Researcher: The target is bacterial large ribosomal subunit protein uL23: MKDPRDIIIAPHISERSMMDMEEKGWYTFKVALKSNKTEIKSAIEEIFDVAVEKVTTNRMPGKKRRMGHTQGRTPKWKKARVKLAEGDRIEIFEGV

The starting nanobody, numbered sequentially along its chain, is: QVQLVESGGGLVQAGGSLRLSCAASGFDFSKHAMHWYRQAPGKEREWVAAIQNRRGITHYADSVKGRFTISRDNAKNTVYLQMNSLKPEDTAVYYCNVMFIDSDFYMEDYWGQGTQVTVSS

A model of the two together, with the target as the first chain:
Amino acid sequence: MKDPRDIIIAPHISERSMMDMEEKGWYTFKVALKSNKTEIKSAIEEIFDVAVEKVTTNRMPGKKRRMGHTQGRTPKWKKARVKLAEGDRIEIFEGV
Amino acid sequence: QVQLVESGGGLVQAGGSLRLSCAASGFDFSKHAMHWYRQAPGKEREWVAAIQNRRGITHYADSVKGRFTISRDNAKNTVYLQMNSLKPEDTAVYYCNVMFIDSDFYMEDYWGQGTQVTVSS
């Protein structure tokens, strides 16, 4: 199995993703472009000690950015949404 | 503060066994999956094994599957790595690791200082 850190890159935070997390138990992450749903499921379960019920993924285009006289794009990335099994949640670590 | 302290490393002949320990403090050990990583000289750090607490599910890198066993003792806040049938390519510093999402919604890693394992042929 691959290193979970090569699969799960960061939480994806927006007003909508925060509401989905608190209300529906859906968690959103930025993940490796080459990852698949099975790898994402395993990685989340290993990192956070939870059971994953569903995974959905979307490839996200980069955002257009002006770079001098040329237009470039930020890198493409993959967004994963994971639904945790009933009763499971990812705890926020409140400090040392 | 979060602290992870590895021990149990040493020099061993190929085919031998070692048991590593990682004592954890500063967080609720029973709520977190724990990991072992290793780093050989001149190489990138490599994930080795993971253990959940809730269901006791374990996962292994293909290179160690069938030879290494990860376990935990929640009463002692300790995770273990039993390494059998050791090979020279298992020579590395072994690190214990835990990851959190913090209150600012960043993923945070904590690492121990590591314990050296050297496998001679």

Modeller: All structures and shifts in binding here are computed predictions, unconfirmed by measurement.

Researcher: Claim: the nanobody binds better with lysine in place of Gln52 and arginine in place of Asn53. Agree or disagree?

Modeller: Disagree; predicted binding is far worse. In the parent, these CDR2 residues hydrogen-bond to the target, Gln52 to the backbone of Glu45 and Val50, and Asn53 through its own backbone to Asp49. The mutant cannot be placed reliably. Long, positive side chains may not fit here, despite the acidic surroundings.

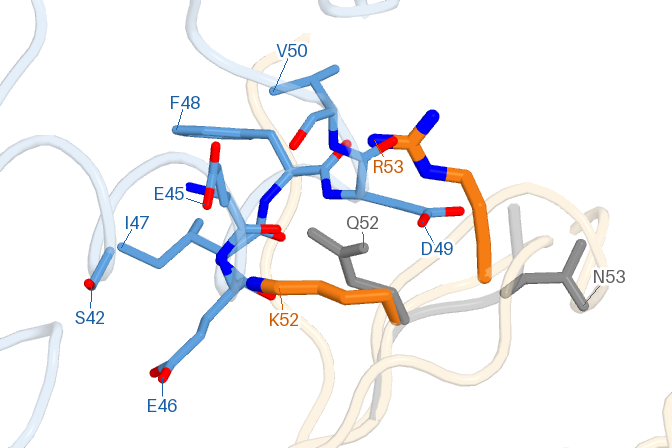
Lysine and arginine (orange) in place of Gln52 and Asn53 (gray), overlaid on the parent's pose near target Glu45, Asp49 and Val50 (blue). These views use one predicted model apiece and draw its polar contacts as dashes; only those that persist from model to model count as bonds in the text.

Researcher: Take threonine in place of Gly26, arginine in place of Phe27, and phenylalanine in place of both Asp102 and Tyr110. Upgrade or downgrade?

Modeller: A predicted downgrade. These CDR1 and CDR3 positions all graze target Phe93 in the parent. With no dependable structure for the mutant, the cause stays open.

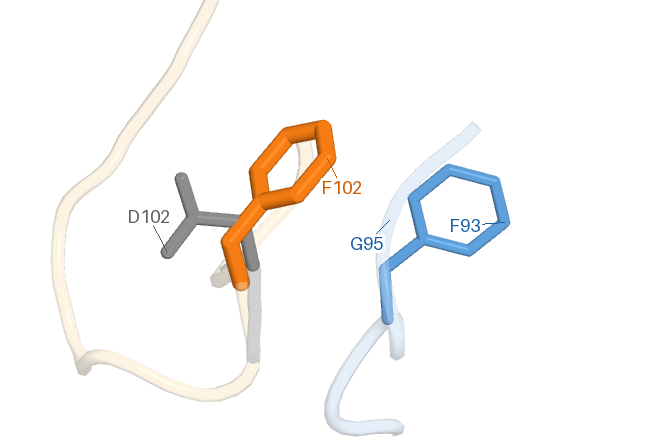
Phenylalanine in place of Asp102, near target Phe93 and Gly95.

Researcher: Do valine in place of Ser103 and tyrosine in place of Phe105 weaken binding?

Modeller: Not weaker, just about equivalent in the prediction, so the parent stays. In CDR3, Val103 keeps the backbone hydrogen bond to target Phe93 and adds contact with Ile92 and Glu94, without evident benefit. Either ring at 105 rests against target Ile13, Met18 and Ile92.

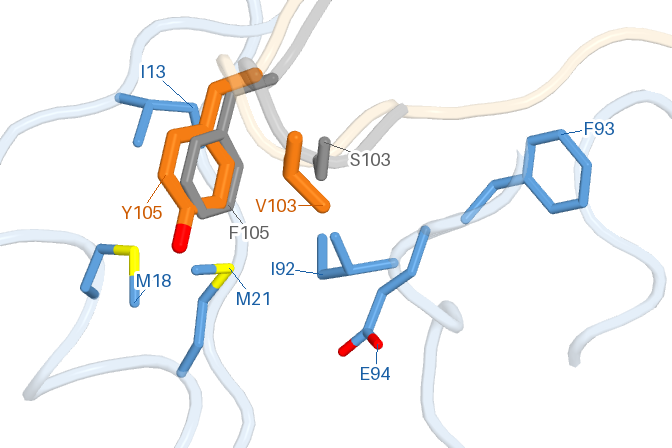
Valine and tyrosine in place of Ser103 and Phe105, with target Ile13, Met18, Ile92 and Glu94.

Researcher: How does a mutant with lysine in place of Ala33 and glutamate in place of Asp109 compare with the parent?

Modeller: Its predicted affinity falls far short, and its placement is uncertain. The parent's Ala33, in CDR1, lies close to target Glu46, Ile47 and Asp49, while its Asp109 forms a salt bridge with target Arg5. Either longer side chain could spoil the fit.

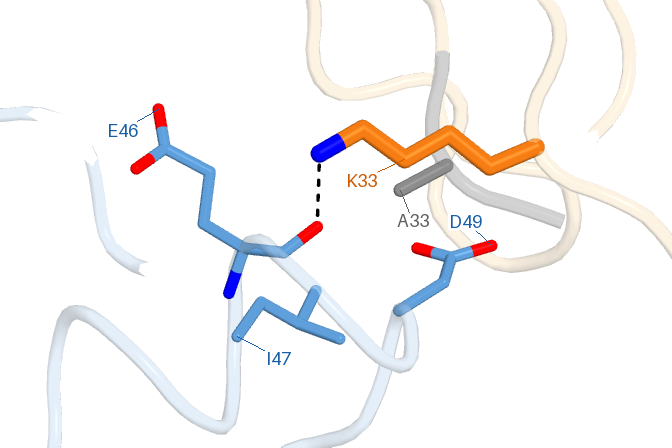
Lysine in place of Ala33, beside target Glu46, Ile47 and Asp49.

Researcher: How does affinity respond to methionine in place of Phe100, threonine in place of Asp102, tyrosine in place of Phe105 and glutamine in place of Glu108?

Modeller: It is predicted to rise, and this CDR3 mutant becomes the parent. Tyr105 now also reaches target Met21, extending a hydrophobic contact. Met100 keeps the contact with target Phe93, Thr102 remains peripheral, and Gln108 has no steady partner. Binder Gln52 gains a hydrogen bond to target Glu46, and binder Tyr110 settles against Phe93. No single change can take the credit.

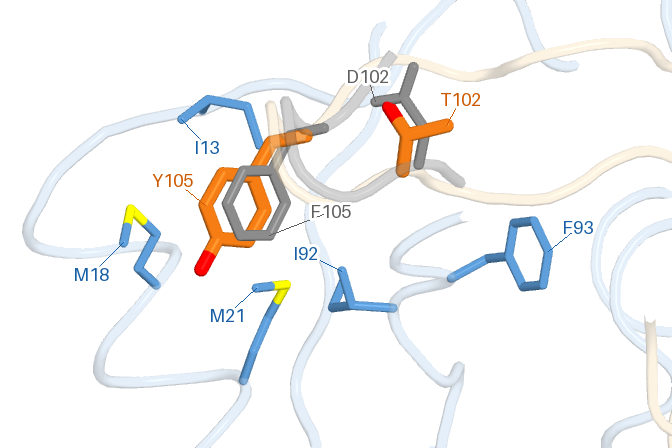
Threonine and tyrosine in place of Asp102 and Phe105, with target Ile13, Met18, Met21 and Phe93.

Researcher: Claim: serine in place of Asn53 with leucine in place of Ile101 beats the parent. Agree or disagree?

Modeller: Agree, it is predicted to bind better, and both carry forward. The backbone hydrogen bonds to target Asp49 and Phe93 persist, though Leu101 loses touch with target Phe29 and Phe48. Binder Met107 picks up Phe48, and binder Arg55 switches its salt bridge from target Glu45 to Asp88. Those rearrangements may outweigh the lost packing.

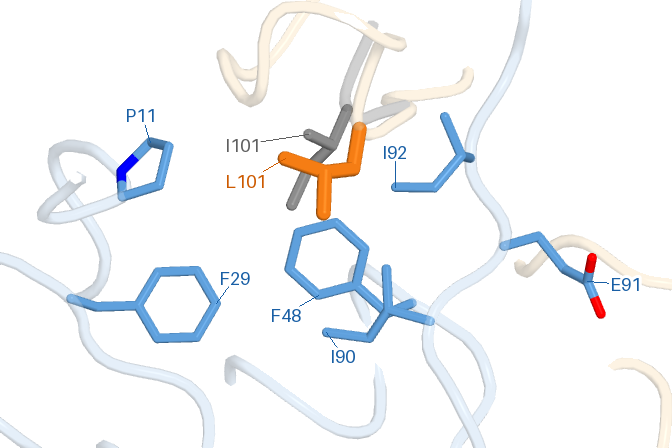
Leucine in place of Ile101, among target Phe29, Phe48, Ile90 and Ile92.

Researcher: Is histidine in place of Ala50, with phenylalanine in place of Tyr110, an upgrade or a downgrade?

Modeller: A downgrade, as modelled. His50 in CDR2 still meets target Glu46, and Phe110 still meets target Phe93. However, binder His59 loses its hydrogen bond and packing with Glu46, suggesting that the bulkier residue at 50 displaces it.

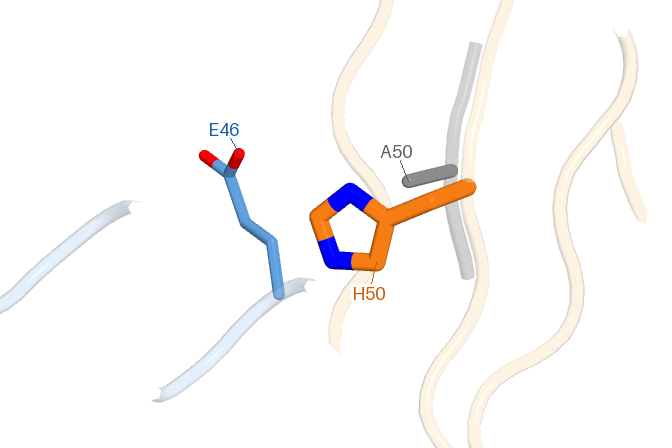
Histidine in place of Ala50, beside target Glu46.

Researcher: Would asparagine in place of Arg55 and tryptophan in place of Leu101 make a weaker binder?

Modeller: Yes, it is predicted to be weaker. Trp101 reaches more of the target's hydrophobic patch, including Pro11, Tyr27, Phe29 and Phe48. But Asn55 gives up the salt bridge to target Asp88 and the contact with Ala51. That loss may dominate, or the large ring may fit awkwardly.

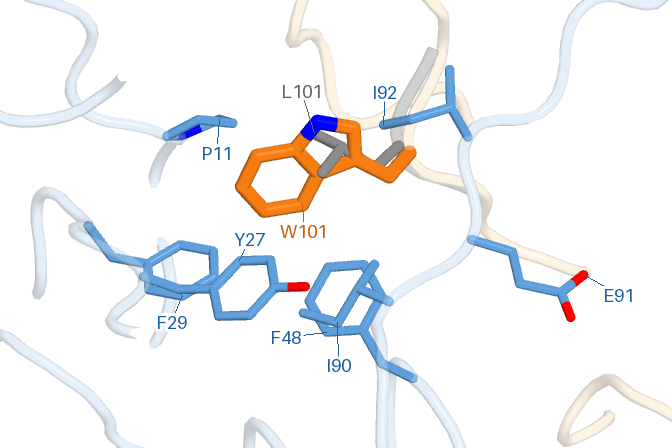
Tryptophan in place of Leu101, among target Pro11, Tyr27, Phe29 and Phe48.

Researcher: How does glycine in place of Arg55, with phenylalanine in place of Met100, compare with the parent?

Modeller: It falls short in predicted affinity. Phe100 lies against target Phe93 as methionine does. Glycine cannot reach target Ala51 or Asp88, and binder Arg54 loses its backbone hydrogen bond to target Asp49, although binder Ser53 gains a bond there. A looser CDR2 could be responsible.

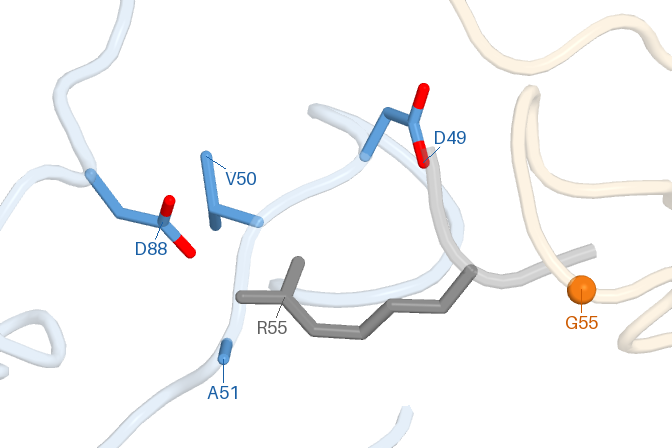
Glycine in place of Arg55, near target Asp49, Ala51 and Asp88.

Researcher: What do glutamate in place of Arg55 and histidine in place of Tyr106 do to affinity?

Modeller: They lower it, by the prediction. Glu55 loses the bridge to target Asp88, which plausibly repels it, and binder Arg54 again loses its bond to Asp49. His106 forfeits only a faint touch on target Pro11. A new salt bridge from binder Lys31 to target Glu91 apparently cannot compensate.

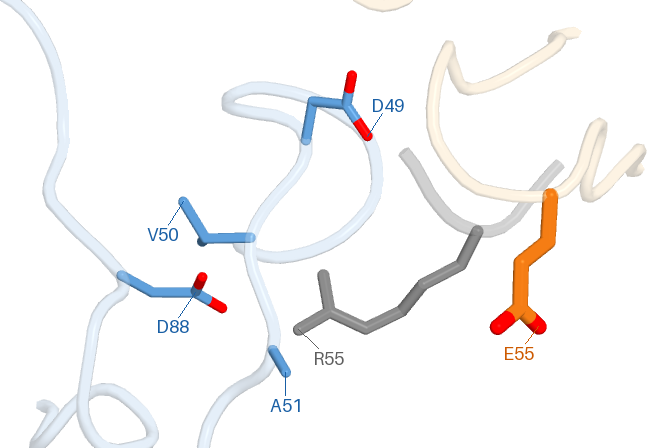
Glutamate in place of Arg55, near target Asp49, Ala51 and Asp88.

Researcher: Claim: binding improves with glycine in place of Arg54, serine in place of Arg55, phenylalanine in place of Tyr106 and lysine in place of Asp109. Agree?

Modeller: Disagree; predicted binding is far worse, with no trustworthy arrangement. The arginines that pair with target Asp88 are gone, and the partner of target Arg5 turns positive. Lost charge complementarity is a likely cause.

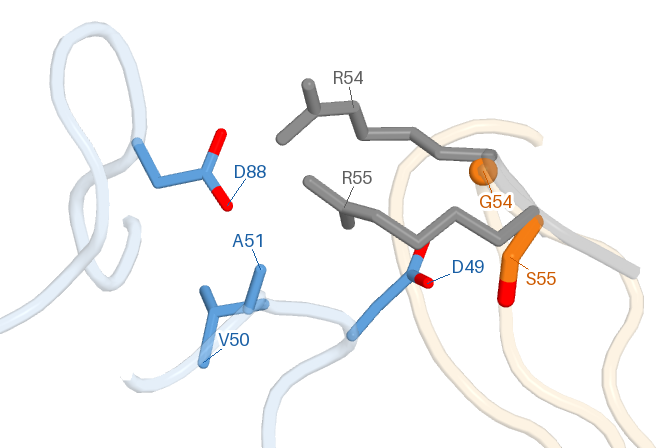
Glycine and serine in place of Arg54 and Arg55, overlaid on the parent's pose near target Asp49 and Asp88.

Researcher: Alanine in place of Met99 and threonine in place of Tyr106: upgrade or downgrade?

Modeller: A predicted upgrade, and the new parent. Ala99 largely withdraws from target Arg5 and Ile47, while Thr106 only skims Pro11. Meanwhile binder Met107 gains contact with Arg5, binder Leu101 with Pro11, and binder Lys31 bridges to target Glu91. Smaller side chains may let their CDR3 neighbours sit closer.

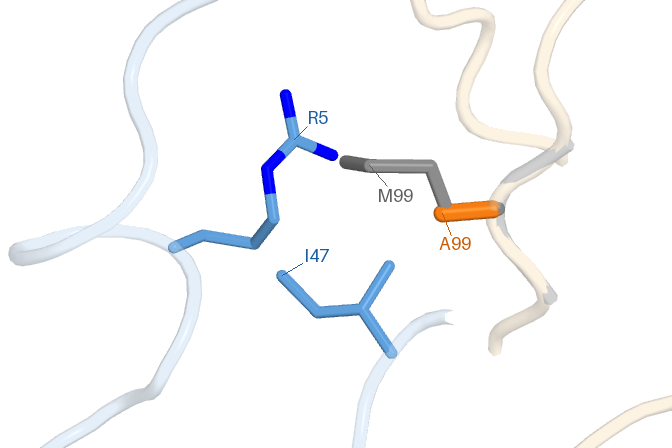
Alanine in place of Met99, beside target Arg5 and Ile47.

Researcher: Is binding weaker with isoleucine in place of Ala33, glutamate in place of Arg55, alanine in place of Ser103 and aspartate in place of Tyr110?

Modeller: Yes, far weaker as computed, and the mutant's contacts are unresolved. In the parent, Ala33 sits against target Asp49, Arg55 against target Ala51 and Tyr110 against target Phe93, with Ser103 scarcely involved. Crowding at 33 or poorly placed negative charges could explain it.

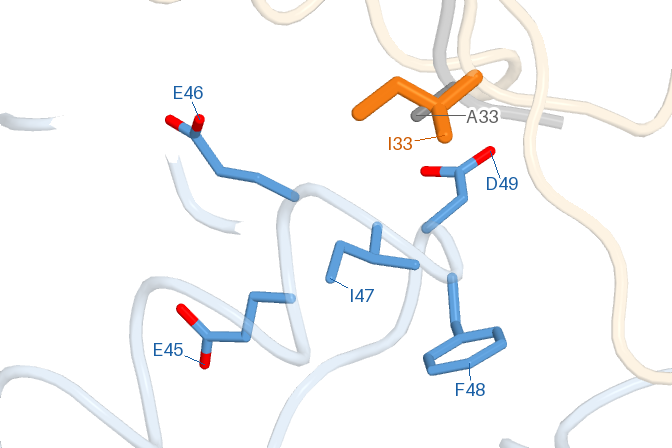
Isoleucine in place of Ala33, near target Glu46, Ile47 and Asp49.

Researcher: How does the mutant with lysine in place of Ile51, tyrosine in place of Gln52, arginine in place of Ile57 and valine in place of Tyr105 compare?

Modeller: It is predicted to fall far short of the parent, and no clear binding mode emerges. The isoleucines only brush target Glu46, but Gln52 hydrogen-bonds to target Glu45 and Glu46, and Tyr105 covers target Ile13, Met18, Met21 and Ile92. Valine is probably too small for that patch, though the CDR2 changes may matter as much.

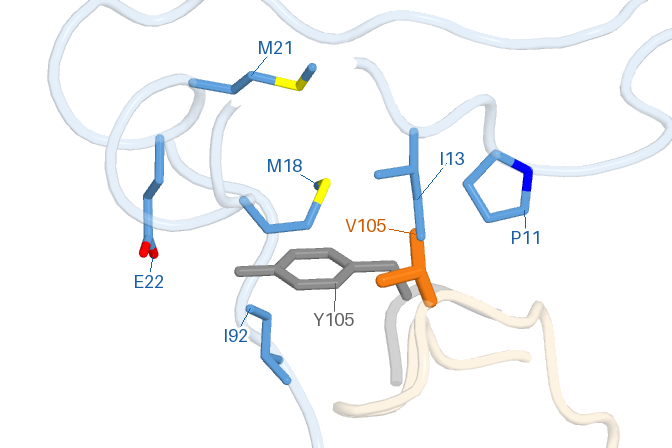
Valine in place of Tyr105, facing target Ile13, Met18, Met21 and Ile92.

Researcher: How do isoleucine in place of Leu101 and valine in place of Ser103 affect affinity?

Modeller: They are expected to raise it, and both are kept. Ile101 regains target Phe29 and Phe48, and Val103 leans on target Ile92 and Glu94. Binder Gln1, Val2 and Tyr110 also engage target Val96. Both new side chains branch near the backbone, which may suit an extended CDR3 alongside target Phe93. Earlier mutants with Val103 or Leu101 suggest that the benefit depends on context.

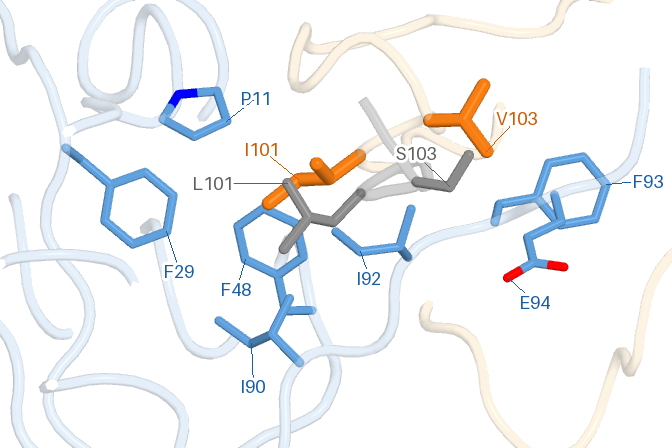
Isoleucine and valine in place of Leu101 and Ser103, with target Phe29, Phe48, Ile92 and Glu94.

Researcher: Claim: serine in place of both Ala50 and Thr102 gives a better binder. Agree or disagree?

Modeller: Disagree; it is modelled as far worse. Ser50 makes firmer contact with target Glu46, and Ser102 stays marginal. Binder Tyr60 loses its backbone hydrogen bond to target Met1, and binder Tyr110 leaves target Val96. The local contacts do not explain so large a drop.

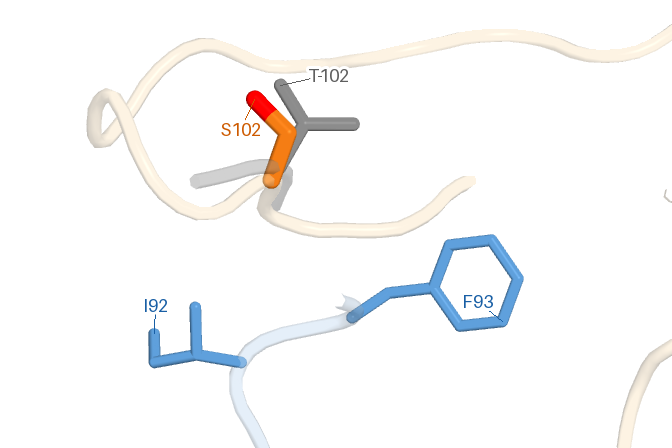
Serine in place of Thr102, near target Ile92 and Phe93.

Researcher: Is histidine in place of Asp109, with leucine in place of Tyr110, an upgrade or a downgrade?

Modeller: A large predicted downgrade. His109 touches target Arg5 without the salt bridge, and binder Arg45 now lies near Arg5, probably repelling it. Leu110 loses the aromatic ring's contacts with target Phe93 and Val96, and the binder's N-terminus also releases Val96.

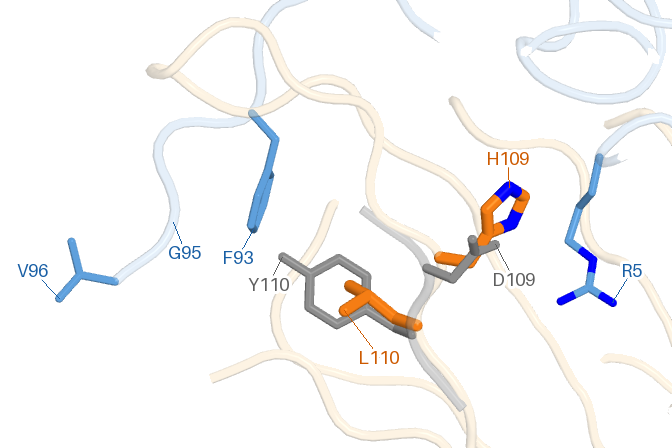
Histidine and leucine in place of Asp109 and Tyr110, with target Arg5, Phe93 and Val96.

Researcher: Which design comes out best overall?

Modeller: The one carrying Ser53, Ala99, Met100, Thr102, Val103, Tyr105, Thr106 and Gln108, with Ile101 restored. It has a confidently modelled interface and is predicted to bind far better than the start: QVQLVESGGGLVQAGGSLRLSCAASGFDFSKHAMHWYRQAPGKEREWVAAIQSRRGITHYADSVKGRFTISRDNAKNTVYLQMNSLKPEDTAVYYCNVAMITVDYTMQDYWGQGTQVTVSS

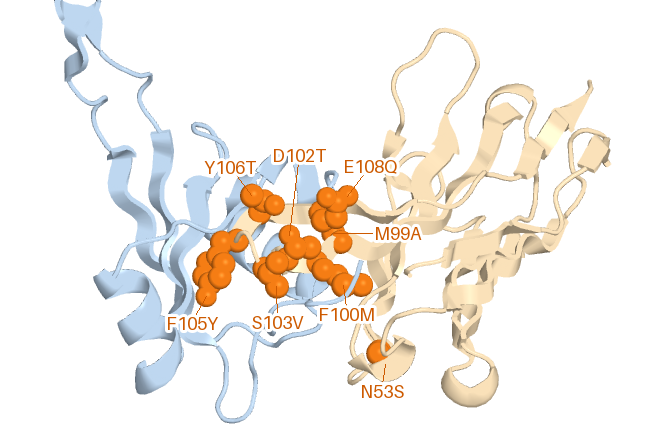
The final complex, with the target pale blue, the binder pale orange and side chains that differ from the start as orange spheres.

Researcher: What does this target want from a binder?

Modeller: The predictions favor a largely hydrophobic CDR3. Binder Ile101 fits among target Pro11, Phe29, Phe48, Ile90 and Ile92, with its backbone bonded to Phe93. Binder Met100, Val103 and Met107 add packing, while tyrosine at 105 covers target Ile13, Met18 and Met21, and tyrosine at 110 covers target Phe93 and Val96.

Around that core, they favor matched polar partners: binder Asp109 for target Arg5, binder Arg54 for target Asp88, and binder His35, Gln52 and His59 for target Glu45 and Glu46. Framework Tyr37 and Trp47 hold the target's N-terminal stretch.

They also favor alanine at binder positions 33, 50 and 99. They count against removing Arg55, putting long positive residues at 52 and 53, or replacing Asp109 or Tyr110. Because every mutant combines changes, each of these single-position preferences remains an inference.